Interviewer: The site on this Streptomyces anti-sigma factor antagonist mixes nonpolar helical surface with charged side chains and polar loops. A binder has to bury the first without leaving the rest short of water or partners. Ours is a nanobody, and both chains are numbered sequentially, not by an antibody scheme.

The target is: MFSIEVRSTAPASVLVVRGELDFDSVVQLDEAAARLLDEADGQGALVVVDCTALDFCDSSGIGCFVRIYQRLAAHGGELRLAAVPATVARAFSLTGLDQAIGVHGTMEAALASGSGGHGSDSGGSAPSASLSAER

The starting binder is: EVQLVESGGGVVQPGRSLRLSCAASGFTQYYPFLHWVRQAPGKGLEWIGWIDEDGIKLYNPSLKSLVTISRDDSTNTLYLQMNSLRAEDTAIYYCARTQFSRDYVFFIYWGKGTLVTVSS

Predicted starting complex, target first:
Amino acid sequence: MFSIEVRSTAPASVLVVRGELDFDSVVQLDEAAARLLDEADGQGALVVVDCTALDFCDSSGIGCFVRIYQRLAAHGGELRLAAVPATVARAFSLTGLDQAIGVHGTMEAALASGSGGHGSDSGGSAPSASLSAER
Amino acid sequence: EVQLVESGGGVVQPGRSLRLSCAASGFTQYYPFLHWVRQAPGKGLEWIGWIDEDGIKLYNPSLKSLVTISRDDSTNTLYLQMNSLRAEDTAIYYCARTQFSRDYVFFIYWGKGTLVTVSS
């Protein structure tokens, strides 16, 4: 079961996600983000996704995060991810999502980073190439 | 059986553009992410970006302004367009395919690479 709770906390909107983000559930997240963009009415929106209870995220989920990131950036906004469980964080690392989208250890860090604390500052290291020999 | 073959590498002058190709075969009807990755002499792998089955693209932020990834589904070919090449862009360029199961068993398939040398 996948669910989203929306919290409007200036200066950020928070999407609290729970369960499995996959082909069947990505539409819920996409629609929630679209409503936040509409409410921003051309102003830059800061959206933080609380991933504490995100149990699973497949390639559809990763694509959904990237799509939302690009829409927010196109309107002067920003997407941040917070408190990503270790199992999901590995998928983010392997696909390079954490190279482009800010991933923060806690919600507090994600909300406080208006003066800094952007996502990954790394020089664009390859997704986990160390796994290439495991076939 | 997955096969990835890069082509289009060679020696180019600084400031020029180059398009690399990756012929892909043996894919199932979906493949989550197709990547370009490079390795400069004596350096580690540097991820350039990916394109997924829906055409969504993600780039390394440090390279975003210099490169464009595209895909032609009719020929099953992945492309990397590079502009305003510099000496530091000298590298072996690989295409790669990644996928993972629901249990997060990660699979990566690499091409053999194509060498790009940017030299005046």

Designer: Every structure here, and every gain, loss or tie, is computed rather than measured. Each mutant is compared with the template, meaning the best design so far.

Interviewer: Binder Tyr59, in CDR2, only grazes target Ala100. How does Y59I compare with the template in affinity?

Designer: It is predicted to fall short, with no reliable pose. So slight a contact doesn't explain that; the tyrosine may support the binder's own structure.

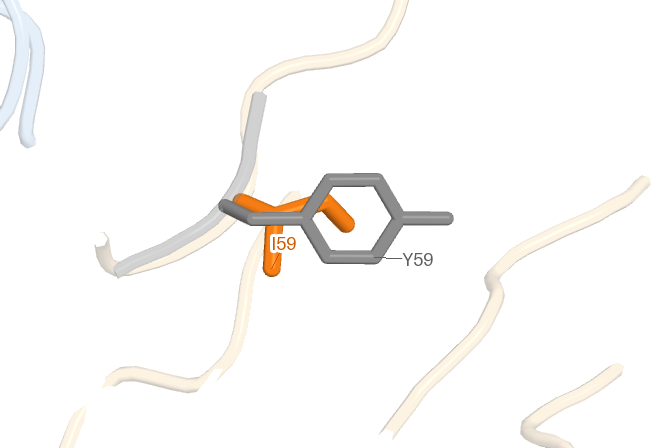
The Y59I site has no target residue near enough to draw; close-ups show old side chains in gray, new ones in orange and target residues in blue. Throughout, dashed lines are the polar contacts of just the one model drawn; the text follows the consensus of the predictions, so the two can differ.

Interviewer: In CDR3, Arg102 lightly brushes target Glu20, Asp22 and Phe56. Say what R102G does to the interaction.

Designer: It loosens the modelled interaction, and the binder's placement becomes uncertain. Glycine may make the loop too flexible.

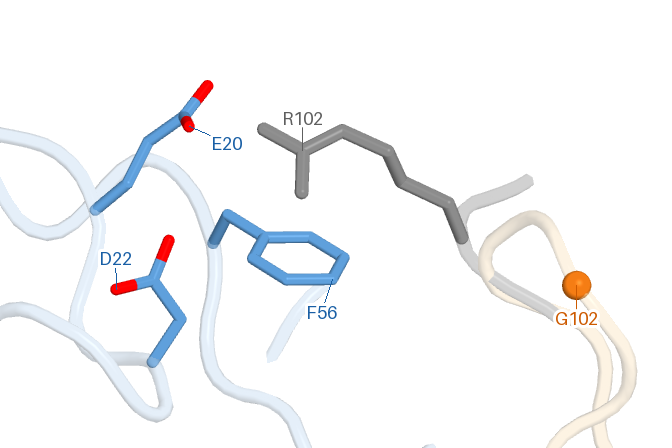
R102G, overlaid on the template's pose, near target Glu20, Asp22 and Phe56.

Interviewer: Leu58 in CDR2 meets target Val66 and Ala100. In CDR3, Phe106 meets target Leu94, and Ile108 target Leu131 and Ser132. Does L58F+F106V+I108N bind better?

Designer: Yes, predicted binding goes up, and this becomes the template. The pose shifts, and Phe58 lies against target Val66, Tyr69, Gly96, Leu97 and Ala100. Val106 hardly reaches target Leu94, Asn108 has no steady partner, and binder Ile56 slips away from target Gly63 and Val66. The larger ring plausibly fills a nonpolar hollow, though no substitution is isolated here.

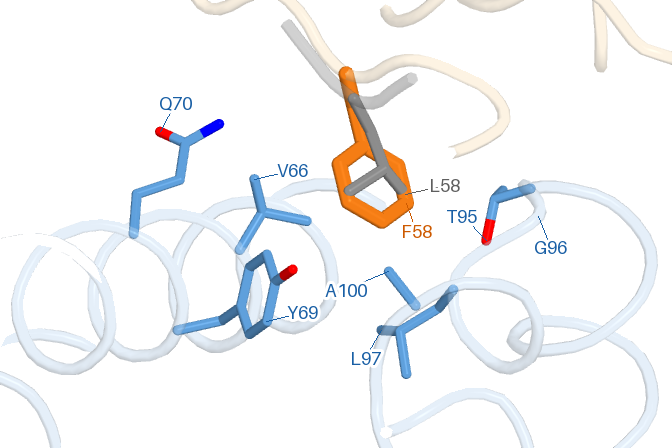
L58F among target Val66, Tyr69, Gly96, Leu97 and Ala100.

Interviewer: Pro32 in CDR1 rests on target Ser59, and the backbone of Lys57 in CDR2 hydrogen-bonds to target Gln70. Binder Arg102 now touches target Phe56 and forms a salt bridge with Glu20. Should P32V+K57V+R102K bind worse?

Designer: Yes, it is expected to be worse than the template. The backbone bond and salt bridge survive, but Val32 only skims target Ser59, Lys102 loses target Phe56, and binder Phe107 leaves target Leu94. Poorer packing may be the cost.

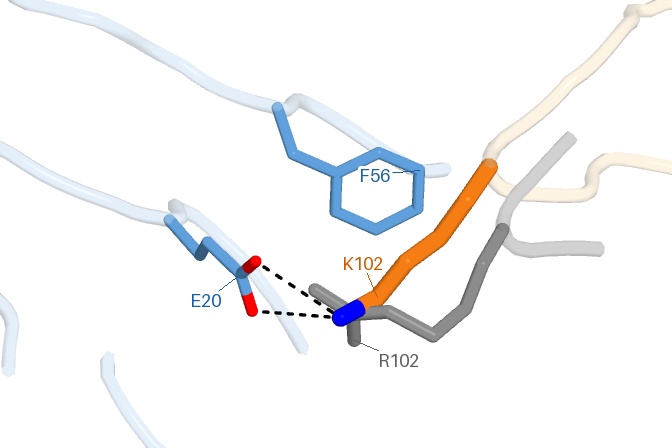
R102K beside target Glu20 and Phe56.

Interviewer: Ile56 in CDR2 now scarcely reaches target Val66 and Gln70. How does I56L compare?

Designer: It outperforms the template by a large predicted margin and replaces it. Leu56 settles against target Gly63, Val66 and Arg67. These side chains are isomers, so shape is the likely reason: branching farther from the backbone seems to fit this helix better.

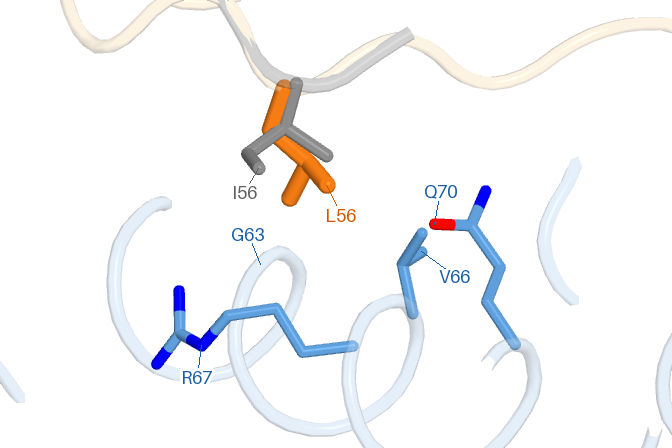
I56L beside target Gly63, Val66, Arg67 and Gln70.

Interviewer: Phe33 in CDR1 contacts target Ser59, Ile62 and Thr95, and Phe100 in CDR3 contacts those plus Asp58. Binder Phe58 occupies its hollow, while Tyr104 has no lasting contact. What does F33V+F58M+F100T+Y104E do?

Designer: It greatly loosens the computed interaction, leaving no dependable pose. Removing so many rings probably strips away buried surface, but the blame can't be apportioned.

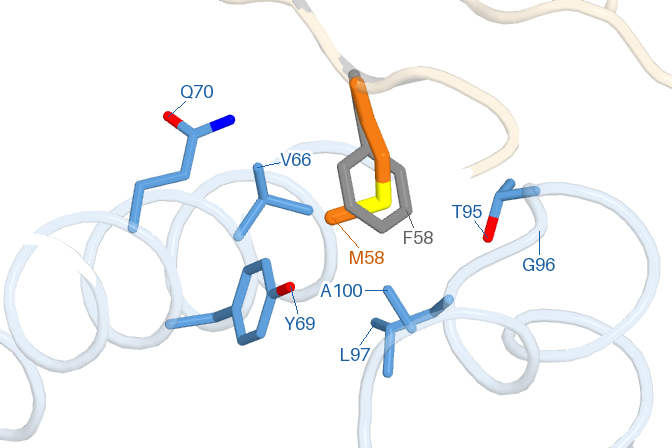
F58M, overlaid on the template's pose, near target Val66, Tyr69, Leu97 and Ala100.

Interviewer: Trp50 in CDR2 lies on target Val66 and Thr95, hydrogen-bonding to the latter's backbone. Binder Phe100 covers the patch around target Ser59, and binder Asn108 is unengaged. Does W50L+F100Y+N108T improve binding?

Designer: No, it is predicted to bind far worse, with no convincing pose. Leucine cannot donate tryptophan's side-chain hydrogen bond, and tyrosine adds a hydroxyl that needs room and a partner. Either could matter.

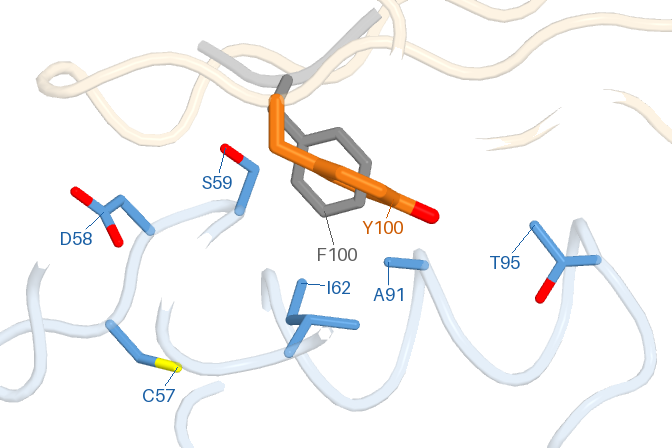
F100Y near target Asp58, Ser59, Ile62 and Thr95.

Interviewer: Phe107 in CDR3 leans on target Leu94 and Leu131. Should F107L bind worse?

Designer: No, the prediction is about the same, and the template stays. Leu107 makes no steady target contact, which suggests that the ring's contacts contribute little.

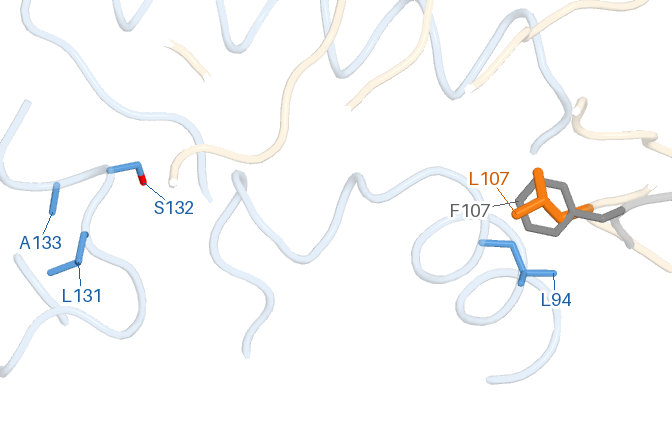
F107L near target Leu94, Leu131, Ser132 and Ala133.

Interviewer: Binder Phe58 touches target Val66, Tyr69, Gly96, Leu97 and Ala100. Where does F58K stand against the template?

Designer: Its predicted affinity falls far short, and no trustworthy pose emerges. This single substitution shows that the position matters. Lysine probably loses the ring's broad contact while bringing a charge into nonpolar surroundings, where shedding water is costly.

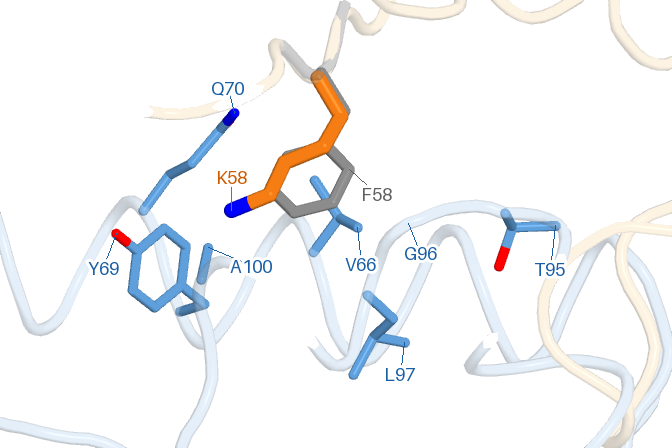
F58K, overlaid on the template's pose, among target Val66, Tyr69, Leu97 and Ala100.

Interviewer: Besides Phe58 in that hollow, take binder Lys57, bonded to target Gln70, and binder Ser101, just brushing target Phe56. Val105 in CDR3 touches target Ala91 and Leu94, its backbone bonding to Arg90. What does K57T+F58N+S101E+V105I do?

Designer: It sharply loosens the predicted interaction, and the pose is unresolved. Small, polar Asn58 is a natural suspect given the lysine result, although the other substitutions may contribute.

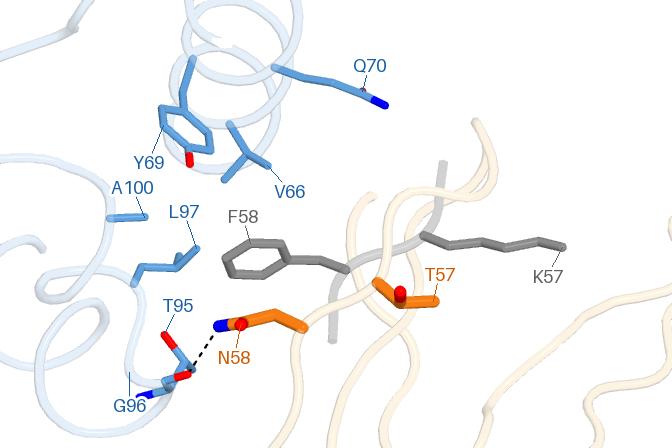
F58N and K57T near target Val66, Tyr69, Gln70 and Ala100.

Interviewer: His35 in CDR1 makes only glancing contact with target Leu94 and Thr95. Does H35W bind better?

Designer: No, modelled binding is worse. Trp35 reaches target Thr95 and Pro127, and binder Trp47 gains a hydrogen bond to target Gln99. However, binder Trp47, Trp50 and Phe107 lose their packing against target Leu131, Thr95 and Leu94, respectively. The added bulk seems to disturb its neighbours.

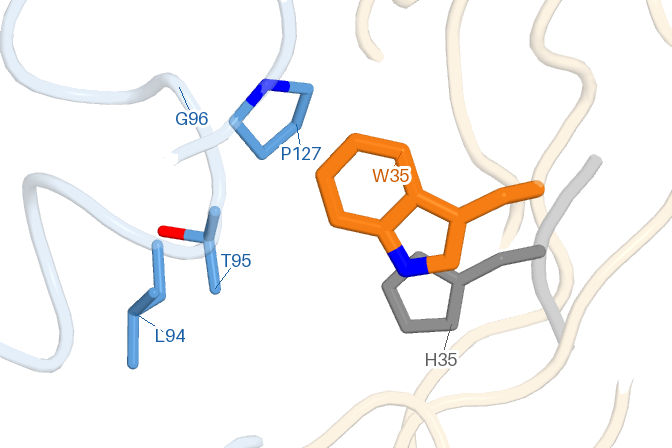
H35W beside target Leu94, Thr95, Gly96 and Pro127.

Interviewer: Binder Lys57 bonds to target Gln70, Ser101 skims target Phe56, Arg102 pairs with target Glu20, and Phe107 meets target Leu94 and Leu131. Should K57L+S101E+R102S+F107S bind worse?

Designer: No, it is expected to bind better, and it becomes the template. Leu57 keeps the backbone bond, Glu101 and Ser102 have no stable partners, and Ser107 just grazes target Leu94 and Glu134. Nearby, binder Val106 gains contact with target Leu94 and a backbone hydrogen bond to Arg90, while binder Asn108 bonds to the backbone of target Leu94. CDR3 may settle in a way that outweighs the lost salt bridge and packing, but no single substitution can take credit.

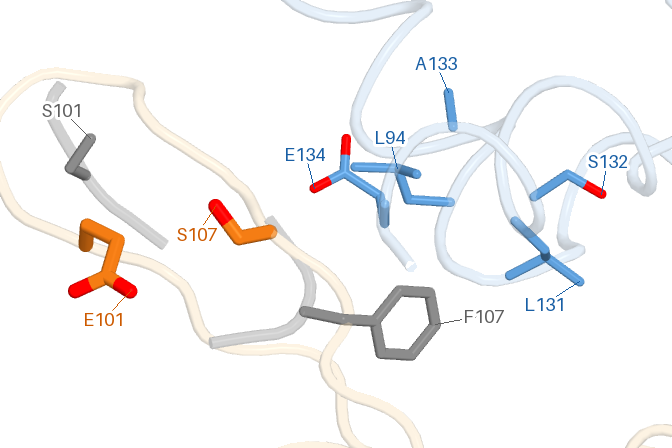
F107S and S101E, with target Leu94, Leu131 and Glu134.

Interviewer: Binder Trp50, Leu56 and Phe58 all meet target Val66 and nearby residues, while binder Phe100 now touches target Asp58, Ser59 and Ala91. How does W50D+L56V+F58V+F100V compare?

Designer: It falls far below the template in computed affinity and lacks a credible pose. The valines probably leave gaps, and aspartate would put a charge beside nonpolar surface.

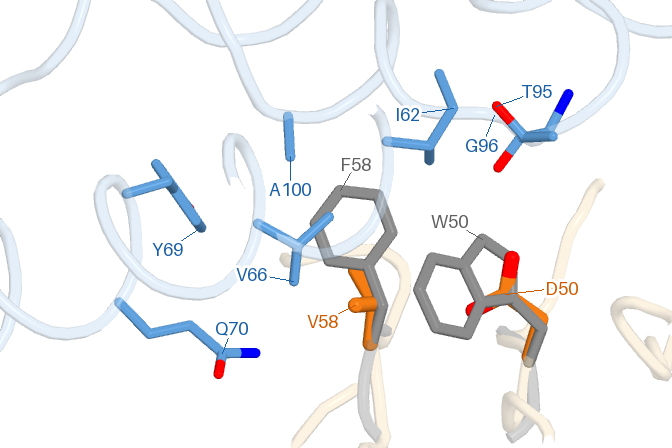
F58V and W50D, overlaid on the template's pose, near target Ile62, Val66, Tyr69 and Thr95.

Interviewer: Starting from those same contacts, with binder Ser107 at the fringe of target Leu94 and Glu134, what does W50Q+F58N+F100L+S107G do?

Designer: It loosens the modelled interaction severely, with no clear placement. Amides are uncharged, but they presumably cannot replace the broad aromatic faces at binder positions 50 and 58. The CDR3 substitutions may add to the loss.

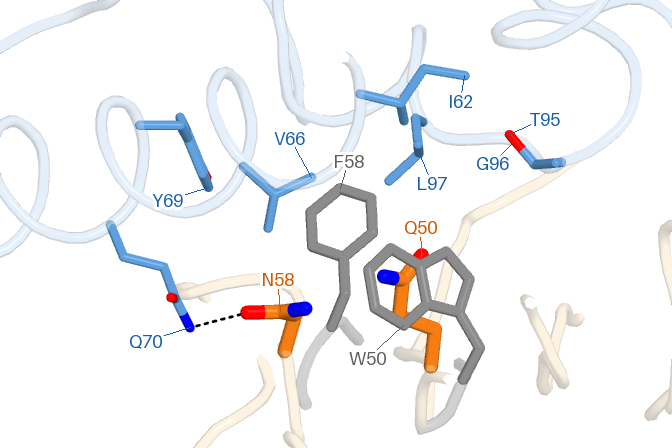
F58N and W50Q near target Ile62, Val66, Tyr69 and Thr95.

Interviewer: Binder Phe33 spans target Ser59, Ile62 and Thr95. Does F33I raise affinity?

Designer: No, predicted affinity drops. Ile33 keeps only target Thr95, and binder Pro32 loses target Ser59. New contacts, from binder Trp50 to target Ile62 and binder Tyr104 to target Glu20, apparently don't compensate. The ring's reach seems necessary to bridge these helices.

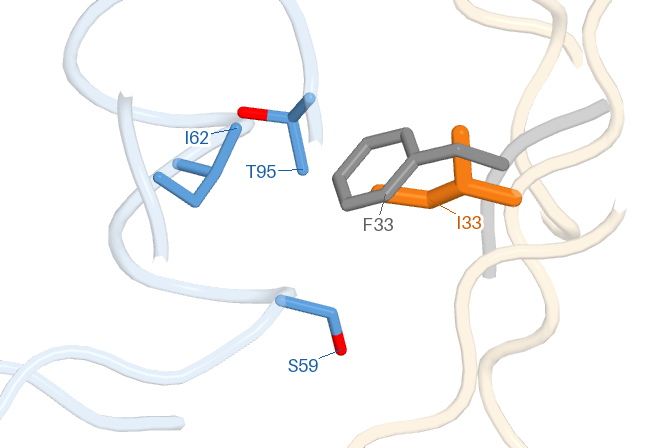
F33I beside target Ser59, Ile62 and Thr95.

Interviewer: Asp52 in CDR2 has no persistent target contact. Should D52N bind worse?

Designer: No, it is computed to be about the same, so the template stands. Asn52 is equally unengaged, and the charge here seems to matter little.

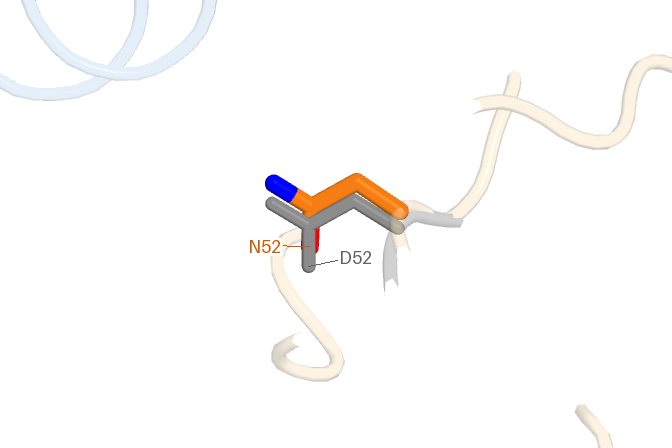
D52N, with no target residue close enough to draw.

Interviewer: Tyr30 in CDR1 hydrogen-bonds to target Ser59. How does Y30P compare?

Designer: It matches the template closely in predicted affinity and isn't carried forward. Pro30 loses the bond, while framework Leu45 and Trp47 gain contacts with target Ala126. Those may compensate, or the original bond may be worth little.

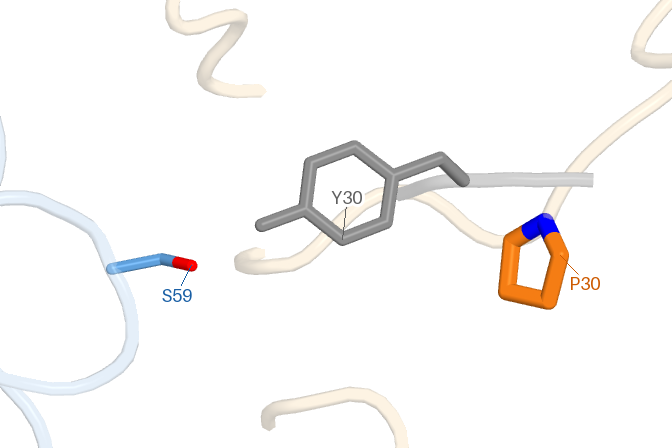
Y30P near target Ser59.

Interviewer: Which design comes out best overall?

Designer: The one carrying I56L+K57L+L58F+S101E+R102S+F106V+F107S+I108N. It is predicted to bind far better than the start, with a confidently modelled interface.

Its sequence is: EVQLVESGGGVVQPGRSLRLSCAASGFTQYYPFLHWVRQAPGKGLEWIGWIDEDGLLFYNPSLKSLVTISRDDSTNTLYLQMNSLRAEDTAIYYCARTQFESDYVVSNYWGKGTLVTVSS

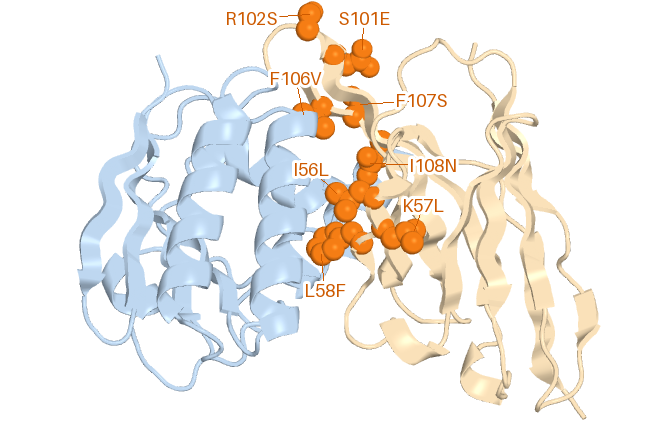
The final complex, with the target pale blue, the binder pale orange and side chains that differ from the start as orange spheres.

Interviewer: So what does this target want from a binder?

Designer: The predictions favor well-shaped nonpolar side chains around target Val66 and Thr95. The clearest evidence is for binder Phe58 in the hollow by target Tyr69 and Leu97, binder Leu56 along target Gly63 to Arg67, and binder Phe33 across target Ile62 and Thr95. They also favor keeping binder Trp50, with its bond to the target backbone, and Phe100, although those change only in combinations. Binder Tyr59 is worth retaining despite its slight contact.

Near target Arg90 and Leu94, the favored CDR3 has smaller side chains and hydrogen bonds involving backbone, and it manages without a salt bridge to target Glu20. On the binder, the predictions argue against charged or small polar residues at 58, shrinking the central aromatics, tryptophan at 35 and glycine at 102.